The starting design is a 118-residue nanobody that lies across a helical, largely hydrophobic face of an SGT1-like protein from rosids.

Target sequence: MAVELERKAGVAFIDEDYKLAVELFSKALKIRPNNAELLASRAQANIMLHDYLEAVGDAIKAIQLDPSMAKAYLRKG

Starting sequence: QVQLQESGGGLVQPGGSLRLSCAASGSTSSIAAIGWYRQVPGKERELVATILIGDVTLFADSARGRFTISRGNAKNTVYLQMNNLKPEDTAVYYCWSVVSPGLKGQTWGQGTQVTVSS

This is the structural model for those sequences.
């Protein structure tokens, strides 16, 4: 389920396993492709991996879907 | 096509500040992201900060809290304000942009040197 994958991805992110976090966020996004929070979360993980163009792409999609949520979420960075 | 011209680099003491400017020209209405990368010789270019559509900003971890990014009144100029500079911030700083749709067509400026040393 996408919610369980998102929770596991969040744990991976806190544990600084950003490769696993991106993988789990990506699996969740296959189930819920238009989820702005998931896209913003994967963007943050991709920044930590230095995958910047991927992060920019995810962030732009998140902004297009929900500008206020994406701005608030990415502000943490 | 988009053209980017950087300015504002220079020599500064640790703890000091600099403001970099990037003037964008050409087909600027298509820009989906515009911002700054930096490169230390022998290393890959890394993101510093970028402004995305909707004026949402994105920062690399190393820049968060010390740097800010903003647009000028004409929206074709982007500024990077760098505060509390450290020797590890020494690099060539490149203005960078990518166009919409599809994030195709990355454009790079010529670079401006920032040197942080006593």
């Amino acid at each position: 389920m996408a919610v369980e994958l998102e929770r596991k991805a969040g744990v991976a992110f806190i544990d600084e396993d950003y490769k696993l976090a991106v993988e789990l966020f990506s699996k969740a996004l296959k189930i819920r492709p238009n989820n702005a929070e998931l896209l913003a979360s994967r963007a943050q993980a991709n920044i930590m991996l230095h995958d910047y163009l991927e992060a920019v792409g995810d962030a732009i999609k998140a902004i297009q879907l929900d500008p206020s949520m994406a701005k608030a979420y990415l502000r943490k960075g | 096509q988009v053209q980017l011209q950087e300015s504002g680099g220079g020599l500064v003491q640790p703890g000091g500040s600099l403001r970099l400017s990037c003037a964008a020209s050409g087909s600027t209405s298509s820009i989906a992201a515009i911002g700054w990368y930096r490169q230390v010789p022998g290393k890959e270019r890394e993101l510093v900060a970028t402004i995305l559509i909707g004026d949402v900003t994105l920062f690399a971890d190393s820049a968060r809290g010390r740097f800010t990014i903003s647009r000028g009144n004409a929206k074709n100029t982007v500024y990077l304000q760098m505060n509390n500079l450290k020797p590890e911030d020494t690099a060539v700083y490149y203005c960078w942009s990518v166009v919409s749709p599809g994030l195709k067509g990355q454009t790079w400026g010529q670079g401006t040197q920032v040197t942080v040393s006593s």

The binder's CDR2 supplies much of the interface, with L52, I53, V56 and L58 covering a patch that includes target I47, I60, I63 and L74. Framework residues Y37, E46 and L47 gather around target Y52, and W96 of CDR3 meets target V56. Numbering is sequential along each chain and follows no antibody scheme. All structures and outcomes here come from computational prediction, not from experiment.

## Trial 1: CDR2

On a first pass, I53D/V56L/F59Y is predicted to hurt binding. Binder I53 rests against target I60 and Q64, whereas aspartate only grazes I63. The longer L56 adds target R75, but Y59 makes no lasting contact and framework E46 leaves target Y52. Placing a charge beside the target's isoleucines is a plausible cost.

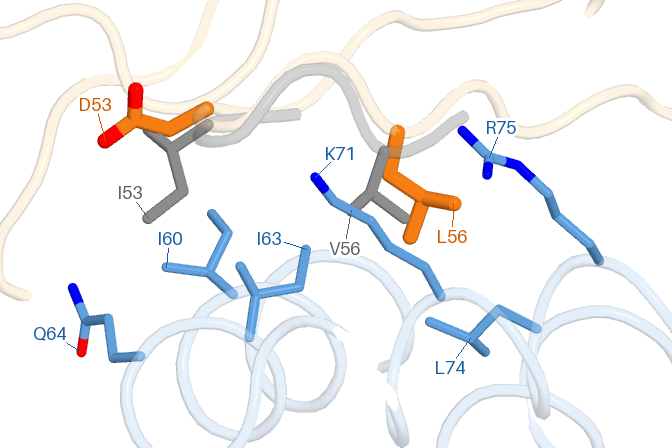
V56L and I53D near target I60, I63, Q64 and R75, with old side chains gray, new ones orange and target residues blue. Each close-up shows one of several predicted models, with close polar atoms joined by dashes; the text goes by what most predictions agree on, which may be fewer bonds.

## Trial 2: CDR1 and CDR2

For A33Y/L58V/F59Y, the computed verdict is strongly detrimental. The variant cannot be placed reliably, so its contacts are unknown. Tyrosine may crowd the space where binder A33 brushes target V56, and valine may fall short of target I47.

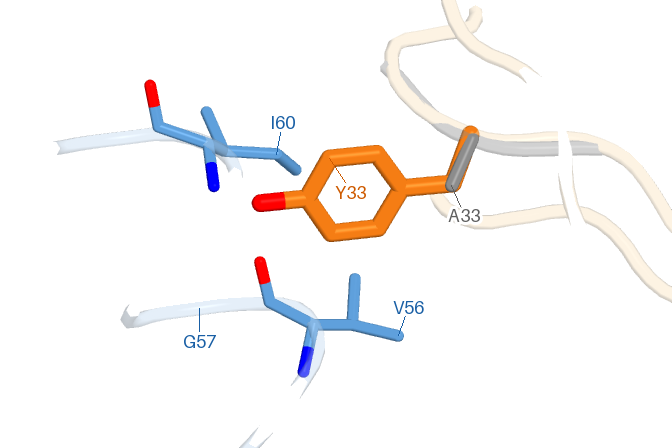
A33Y, laid onto the earlier pose, beside target V56, G57 and I60.

## Trial 3: CDR2 and CDR3

The binder with G54R/K104E/G105K is expected to bind more avidly than the parent sequence. Where glycine offered no side chain, R54 lies against target I63 and P67, presumably using its aliphatic stem. Binder I53 gains target I63 and L58 gains L74, although L52 loses A59 and I60. Positions 104 and 105 make no stable contact, so R54 is the likeliest contributor, though it is not tested alone. All three mutations are carried forward.

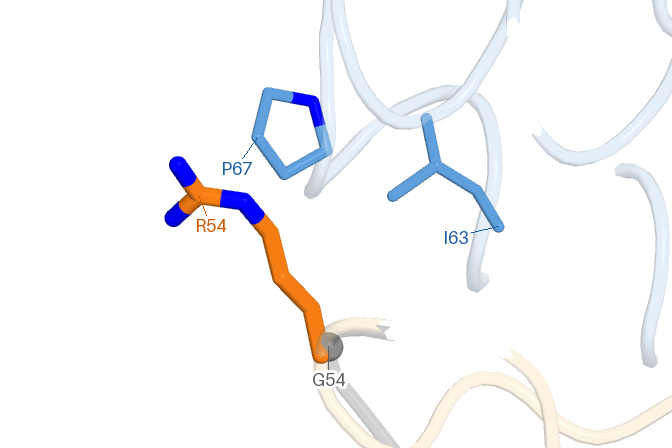
G54R beside target I63 and P67.

## Trial 4: CDR1 and CDR3

Carrying A32L/S100D/L103G, the binder is predicted to be much like the parent sequence, which is retained. L32 settles on target I60 and binder L52 regains A59, but removing the L103 side chain gives up target V56 and I60, and binder I53 also loses I60. D100 stays out of the interface. Gains and losses appear to cancel.

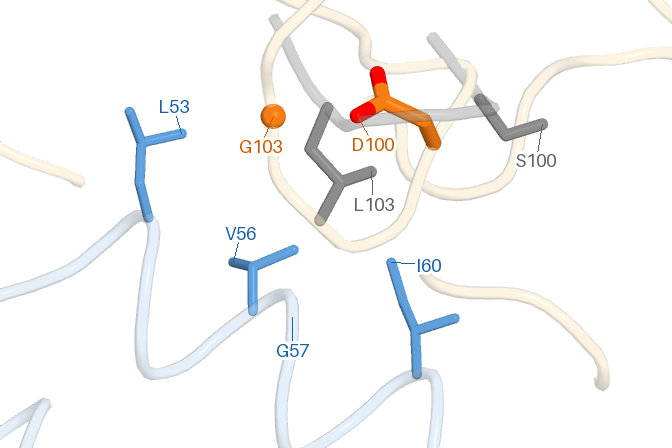
L103G and S100D with target L53, V56, G57 and I60.

## Trial 5: CDR2 and CDR3

The modelled effect of L58F/F59I/V98K/L103M on binding is highly unfavorable. No dependable pose emerges. Lysine would bring a charge next to target L53 and V56, and phenylalanine may fit poorly between target I47 and L74, but both explanations are conjecture.

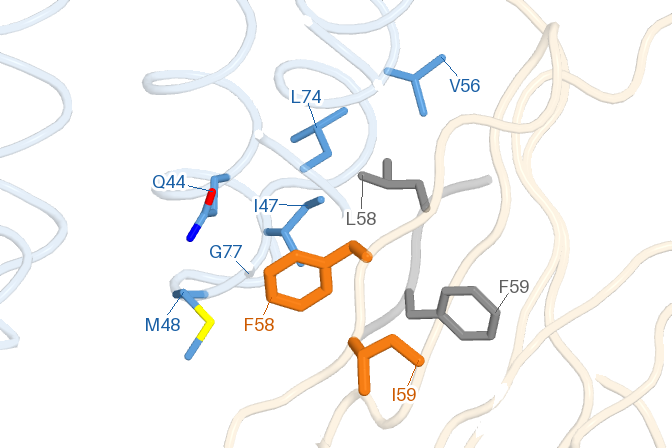
L58F and F59I with target I47, M48, V56 and L74.

## Trial 6: CDR2 and CDR3

Predicted affinity for L52Y/R54Y/L58Y/Q106I falls sharply. Y52 covers target A59, I60 and I63, while Y54 and I106 keep their predecessors' partners. Y58 exchanges target L74 for G77, and framework E46 loses target Y52. With so much packing preserved, the contacts do not readily explain the size of the drop.

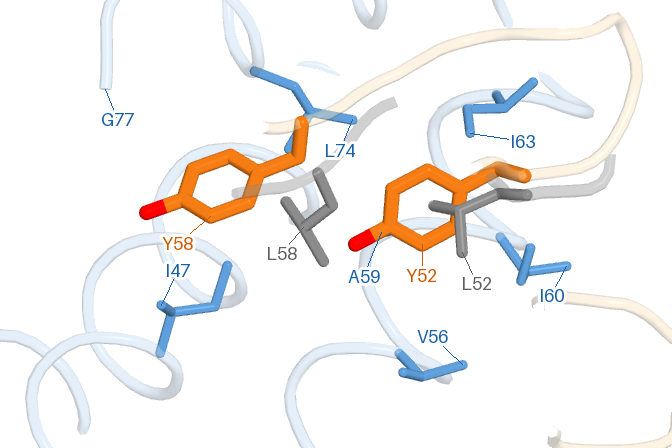
L52Y and L58Y with target I47, A59, I60, I63, L74 and G77.

## Trial 7: CDR2 and CDR3

With I53K/R54L/L58S/Q106K, the binder is expected to bind far less avidly than the parent sequence. Its placement is uncertain. In the parent, positions 53, 58 and 106 all touch aliphatic target side chains, which lysine and serine would probably suit poorly.

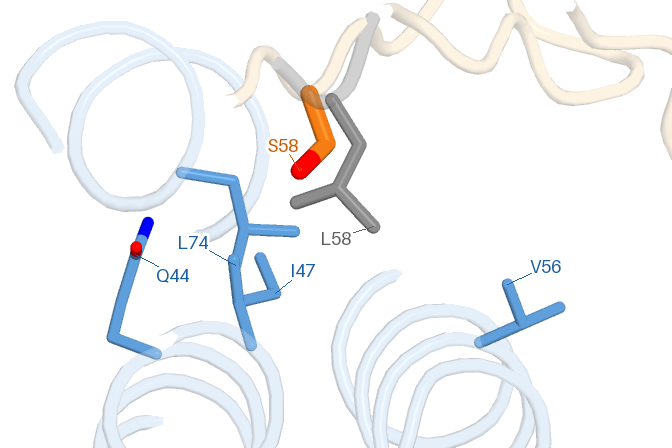
L58S, laid onto the earlier pose, near target I47, V56 and L74.

## Trial 8: CDR1 and CDR2

Carrying A32P/L52Y/L58Y, the nanobody is modelled as a much weaker binder, without a trustworthy pose. The two tyrosines recur from trial 6, suggesting that large rings fit these leucine sites badly, although proline could also distort CDR1.

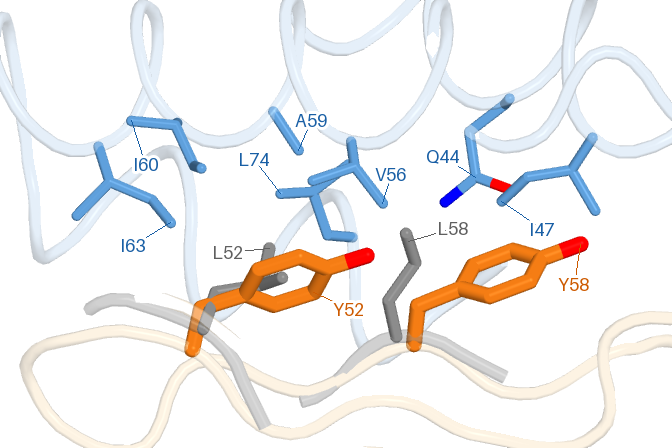
L52Y and L58Y, laid onto the earlier pose, near target I47, V56, I63 and L74.

## Trial 9: CDR3

The computed effect of V98Y/L103V/Q106Y is unfavorable. Y98 reaches target V56 and I60, but the shorter V103 abandons those same residues. Y106 keeps target L53, and framework R64 loses target G77. The added bulk seems to redistribute packing without extending it.

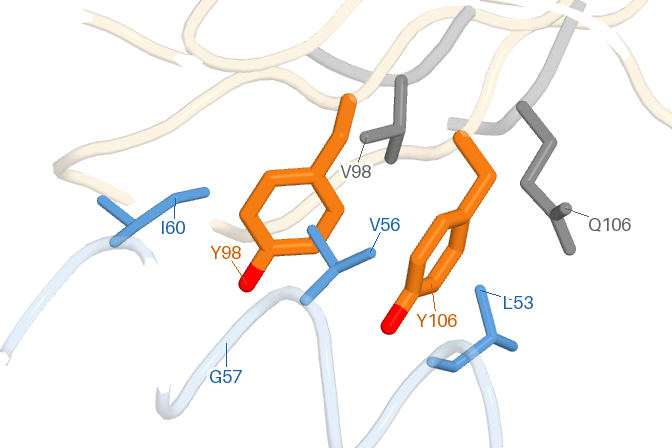
V98Y and Q106Y with target L53, V56 and I60.

## Trial 10: CDR1 and CDR2

Predicted affinity for A33W/I53L/L58T drops steeply, and the binding orientation is unresolved. As in trial 2, a large ring at binder position 33 accompanies a shorter, branched residue at 58. Crowding near target V56 therefore cannot be distinguished from lost packing on target I47 and L74.

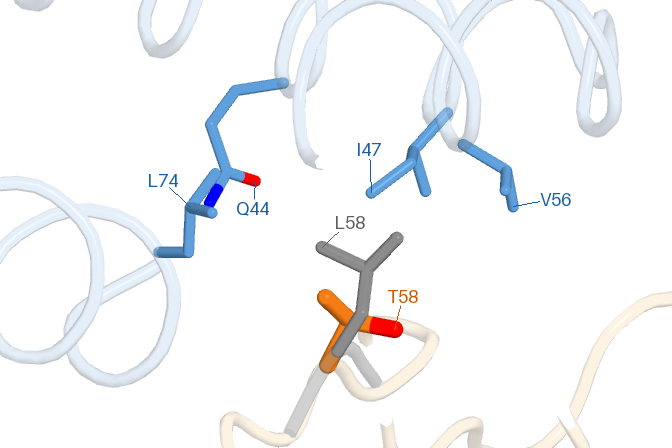
L58T, laid onto the earlier pose, near target I47, V56 and L74.

## Trial 11: CDR1 and CDR3

A32L/V98I/E104R seems binding-neutral in the prediction and is not adopted. I98 sits more firmly on target L53 than valine did, L32 only skims target I60, and position 104 remains out of contact despite its charge reversal. The interface changes little.

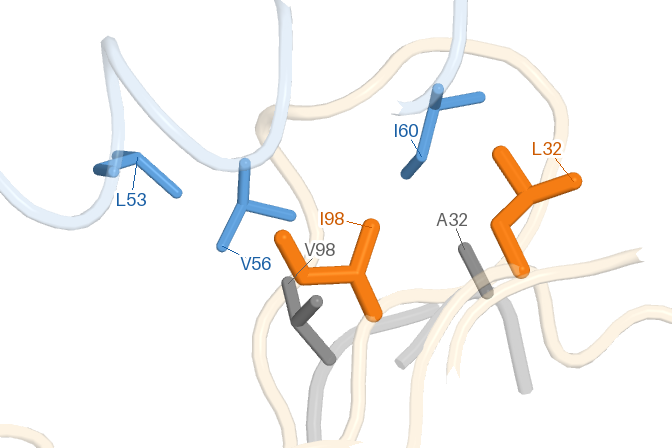
V98I and A32L with target L53, V56 and I60.

## Trial 12: CDR2 and CDR3

For R54I/W96F/L103Y/Q106P, the computed verdict is severely detrimental, and no reliable complex is available to explain it. Isoleucine may lack arginine's reach toward target P67, while the other mutations could reshape CDR3 where it faces target L53 and V56.

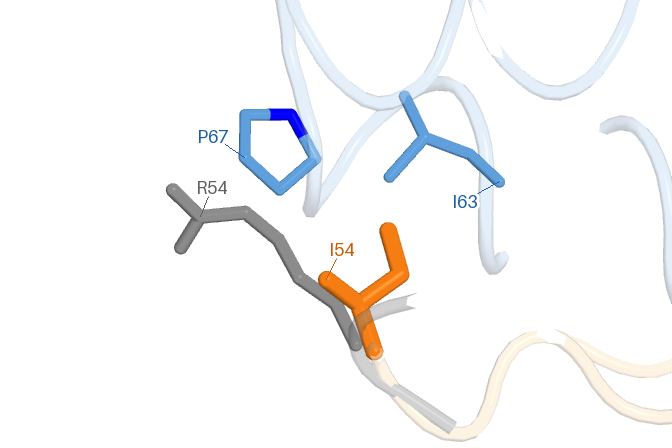
R54I, laid onto the earlier pose, beside target I63 and P67.

## Trial 13: CDR1 and CDR3

The binder with A32L/S100D/P101I/L103G is expected to bind more avidly than the parent sequence. Proline made no stable contact, but I101 lies across target G57, I60 and K61. L32 also meets target I60, while G103 gives up the leucine's packing.

This variant differs from the neutral one in trial 4 only by P101I, which isolates that mutation's benefit in this background. Target G57 probably leaves a hollow on the helix that isoleucine can fill. All four mutations are carried forward.

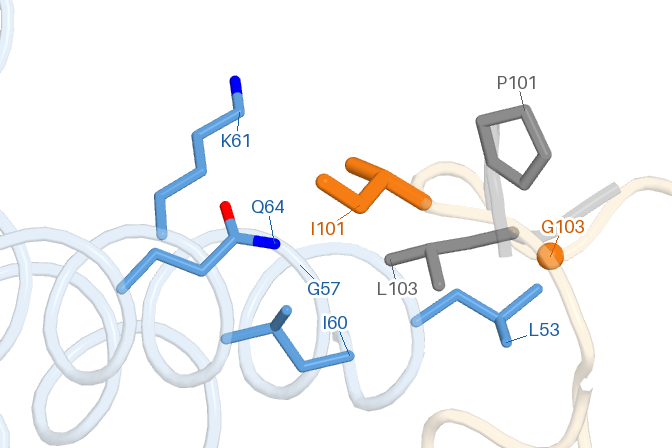
P101I and L103G near target L53, G57, I60 and K61, with the old binder laid onto the new pose.

## Trial 14: CDR2 and CDR3

Carrying L58I/I101G/Q106E, the design is predicted to be a weaker binder than the parent sequence. Glycine forfeits the I101 contacts, and I58 keeps target I47 but loses V56 and L74. E106 still meets target L53, while framework Y37 and E46 leave target Y52. Reduced packing at several sites may account for the decline.

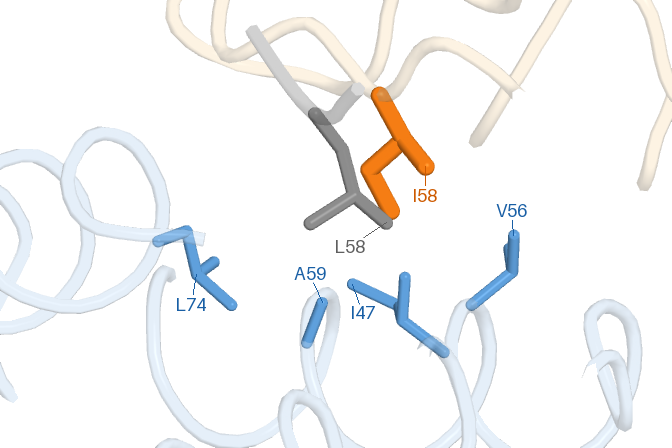
L58I with target I47, V56, A59 and L74.

## Trial 15: CDR2 and CDR3

The modelled effect of R54G/I101P/G103R is very unfavorable. The two reversions surrender target I63 and P67 at position 54 and leave only glancing contacts at 101. R103 lies against target L53 and G57 and hydrogen-bonds to the L53 backbone, but this apparently cannot compensate.

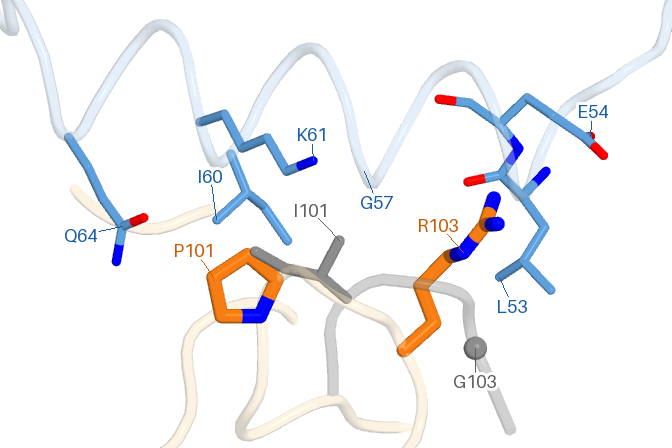
I101P and G103R with target L53, G57, I60 and K61.

## Trial 16: CDR2

Predicted affinity for T50V/L52I/R54Q/L58I goes down greatly. V50 still only brushes target V56 and I52 adds target I60, but Q54 trades target P67 for K71 and I58 again loses target L74. Framework Y37 and E46 release target Y52, and D61 releases M48, suggesting that modest CDR2 changes can shift the whole nanobody.

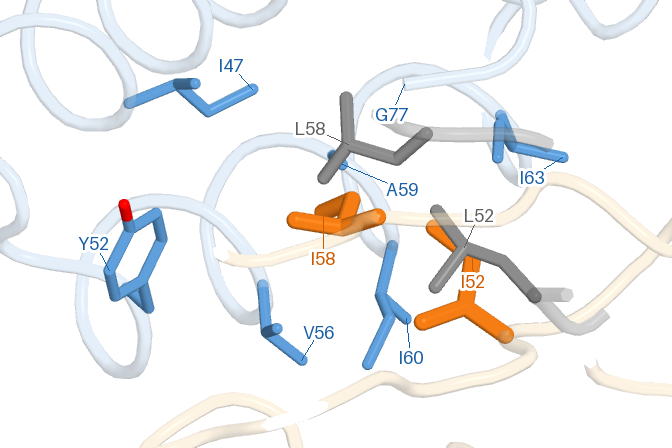
L58I and L52I with target I47, V56, A59, I60 and I63.

## The resulting design

The best design comes from trial 13 and is predicted to bind far better than the start, although its interface is modelled with only moderate confidence. It carries A32L/G54R/S100D/P101I/L103G/K104E/G105K.

Final sequence: QVQLQESGGGLVQPGGSLRLSCAASGSTSSILAIGWYRQVPGKERELVATILIRDVTLFADSARGRFTISRGNAKNTVYLQMNNLKPEDTAVYYCWSVVDIGGEKQTWGQGTQVTVSS

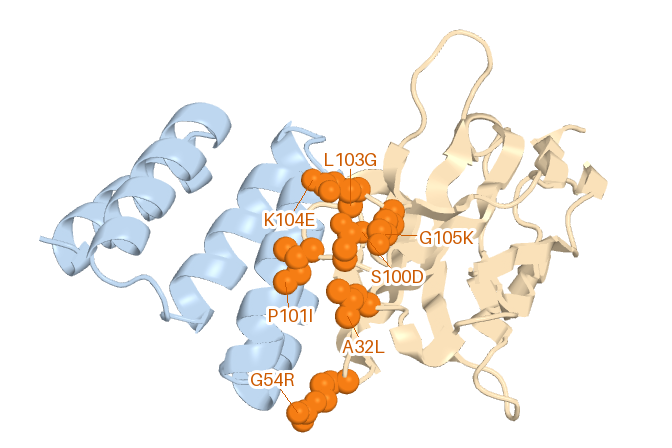
The final complex, with the target pale blue, the binder pale orange and side chains that differ from the start as orange spheres.

The predictions favor closely fitted aliphatic packing on the target's helices. The clearest case is isoleucine at binder position 101, over target G57, I60 and K61. In CDR2 they favor L52 and I53 around target I63, a long arginine at 54 reaching P67, and leucine at 58 bridging I47 and L74. Every variant replacing R54 or L58 fares worse, though always alongside other mutations. Framework Y37, E46 and L47 complete the interface at target Y52.

Charge appears tolerated at binder positions 100, 104 and 105, outside the interface. With the caveat that the mutations come in groups, the predictions argue against charge at 53 or 98, large rings at 33, 52 or 58, and shorter or differently branched side chains at 58.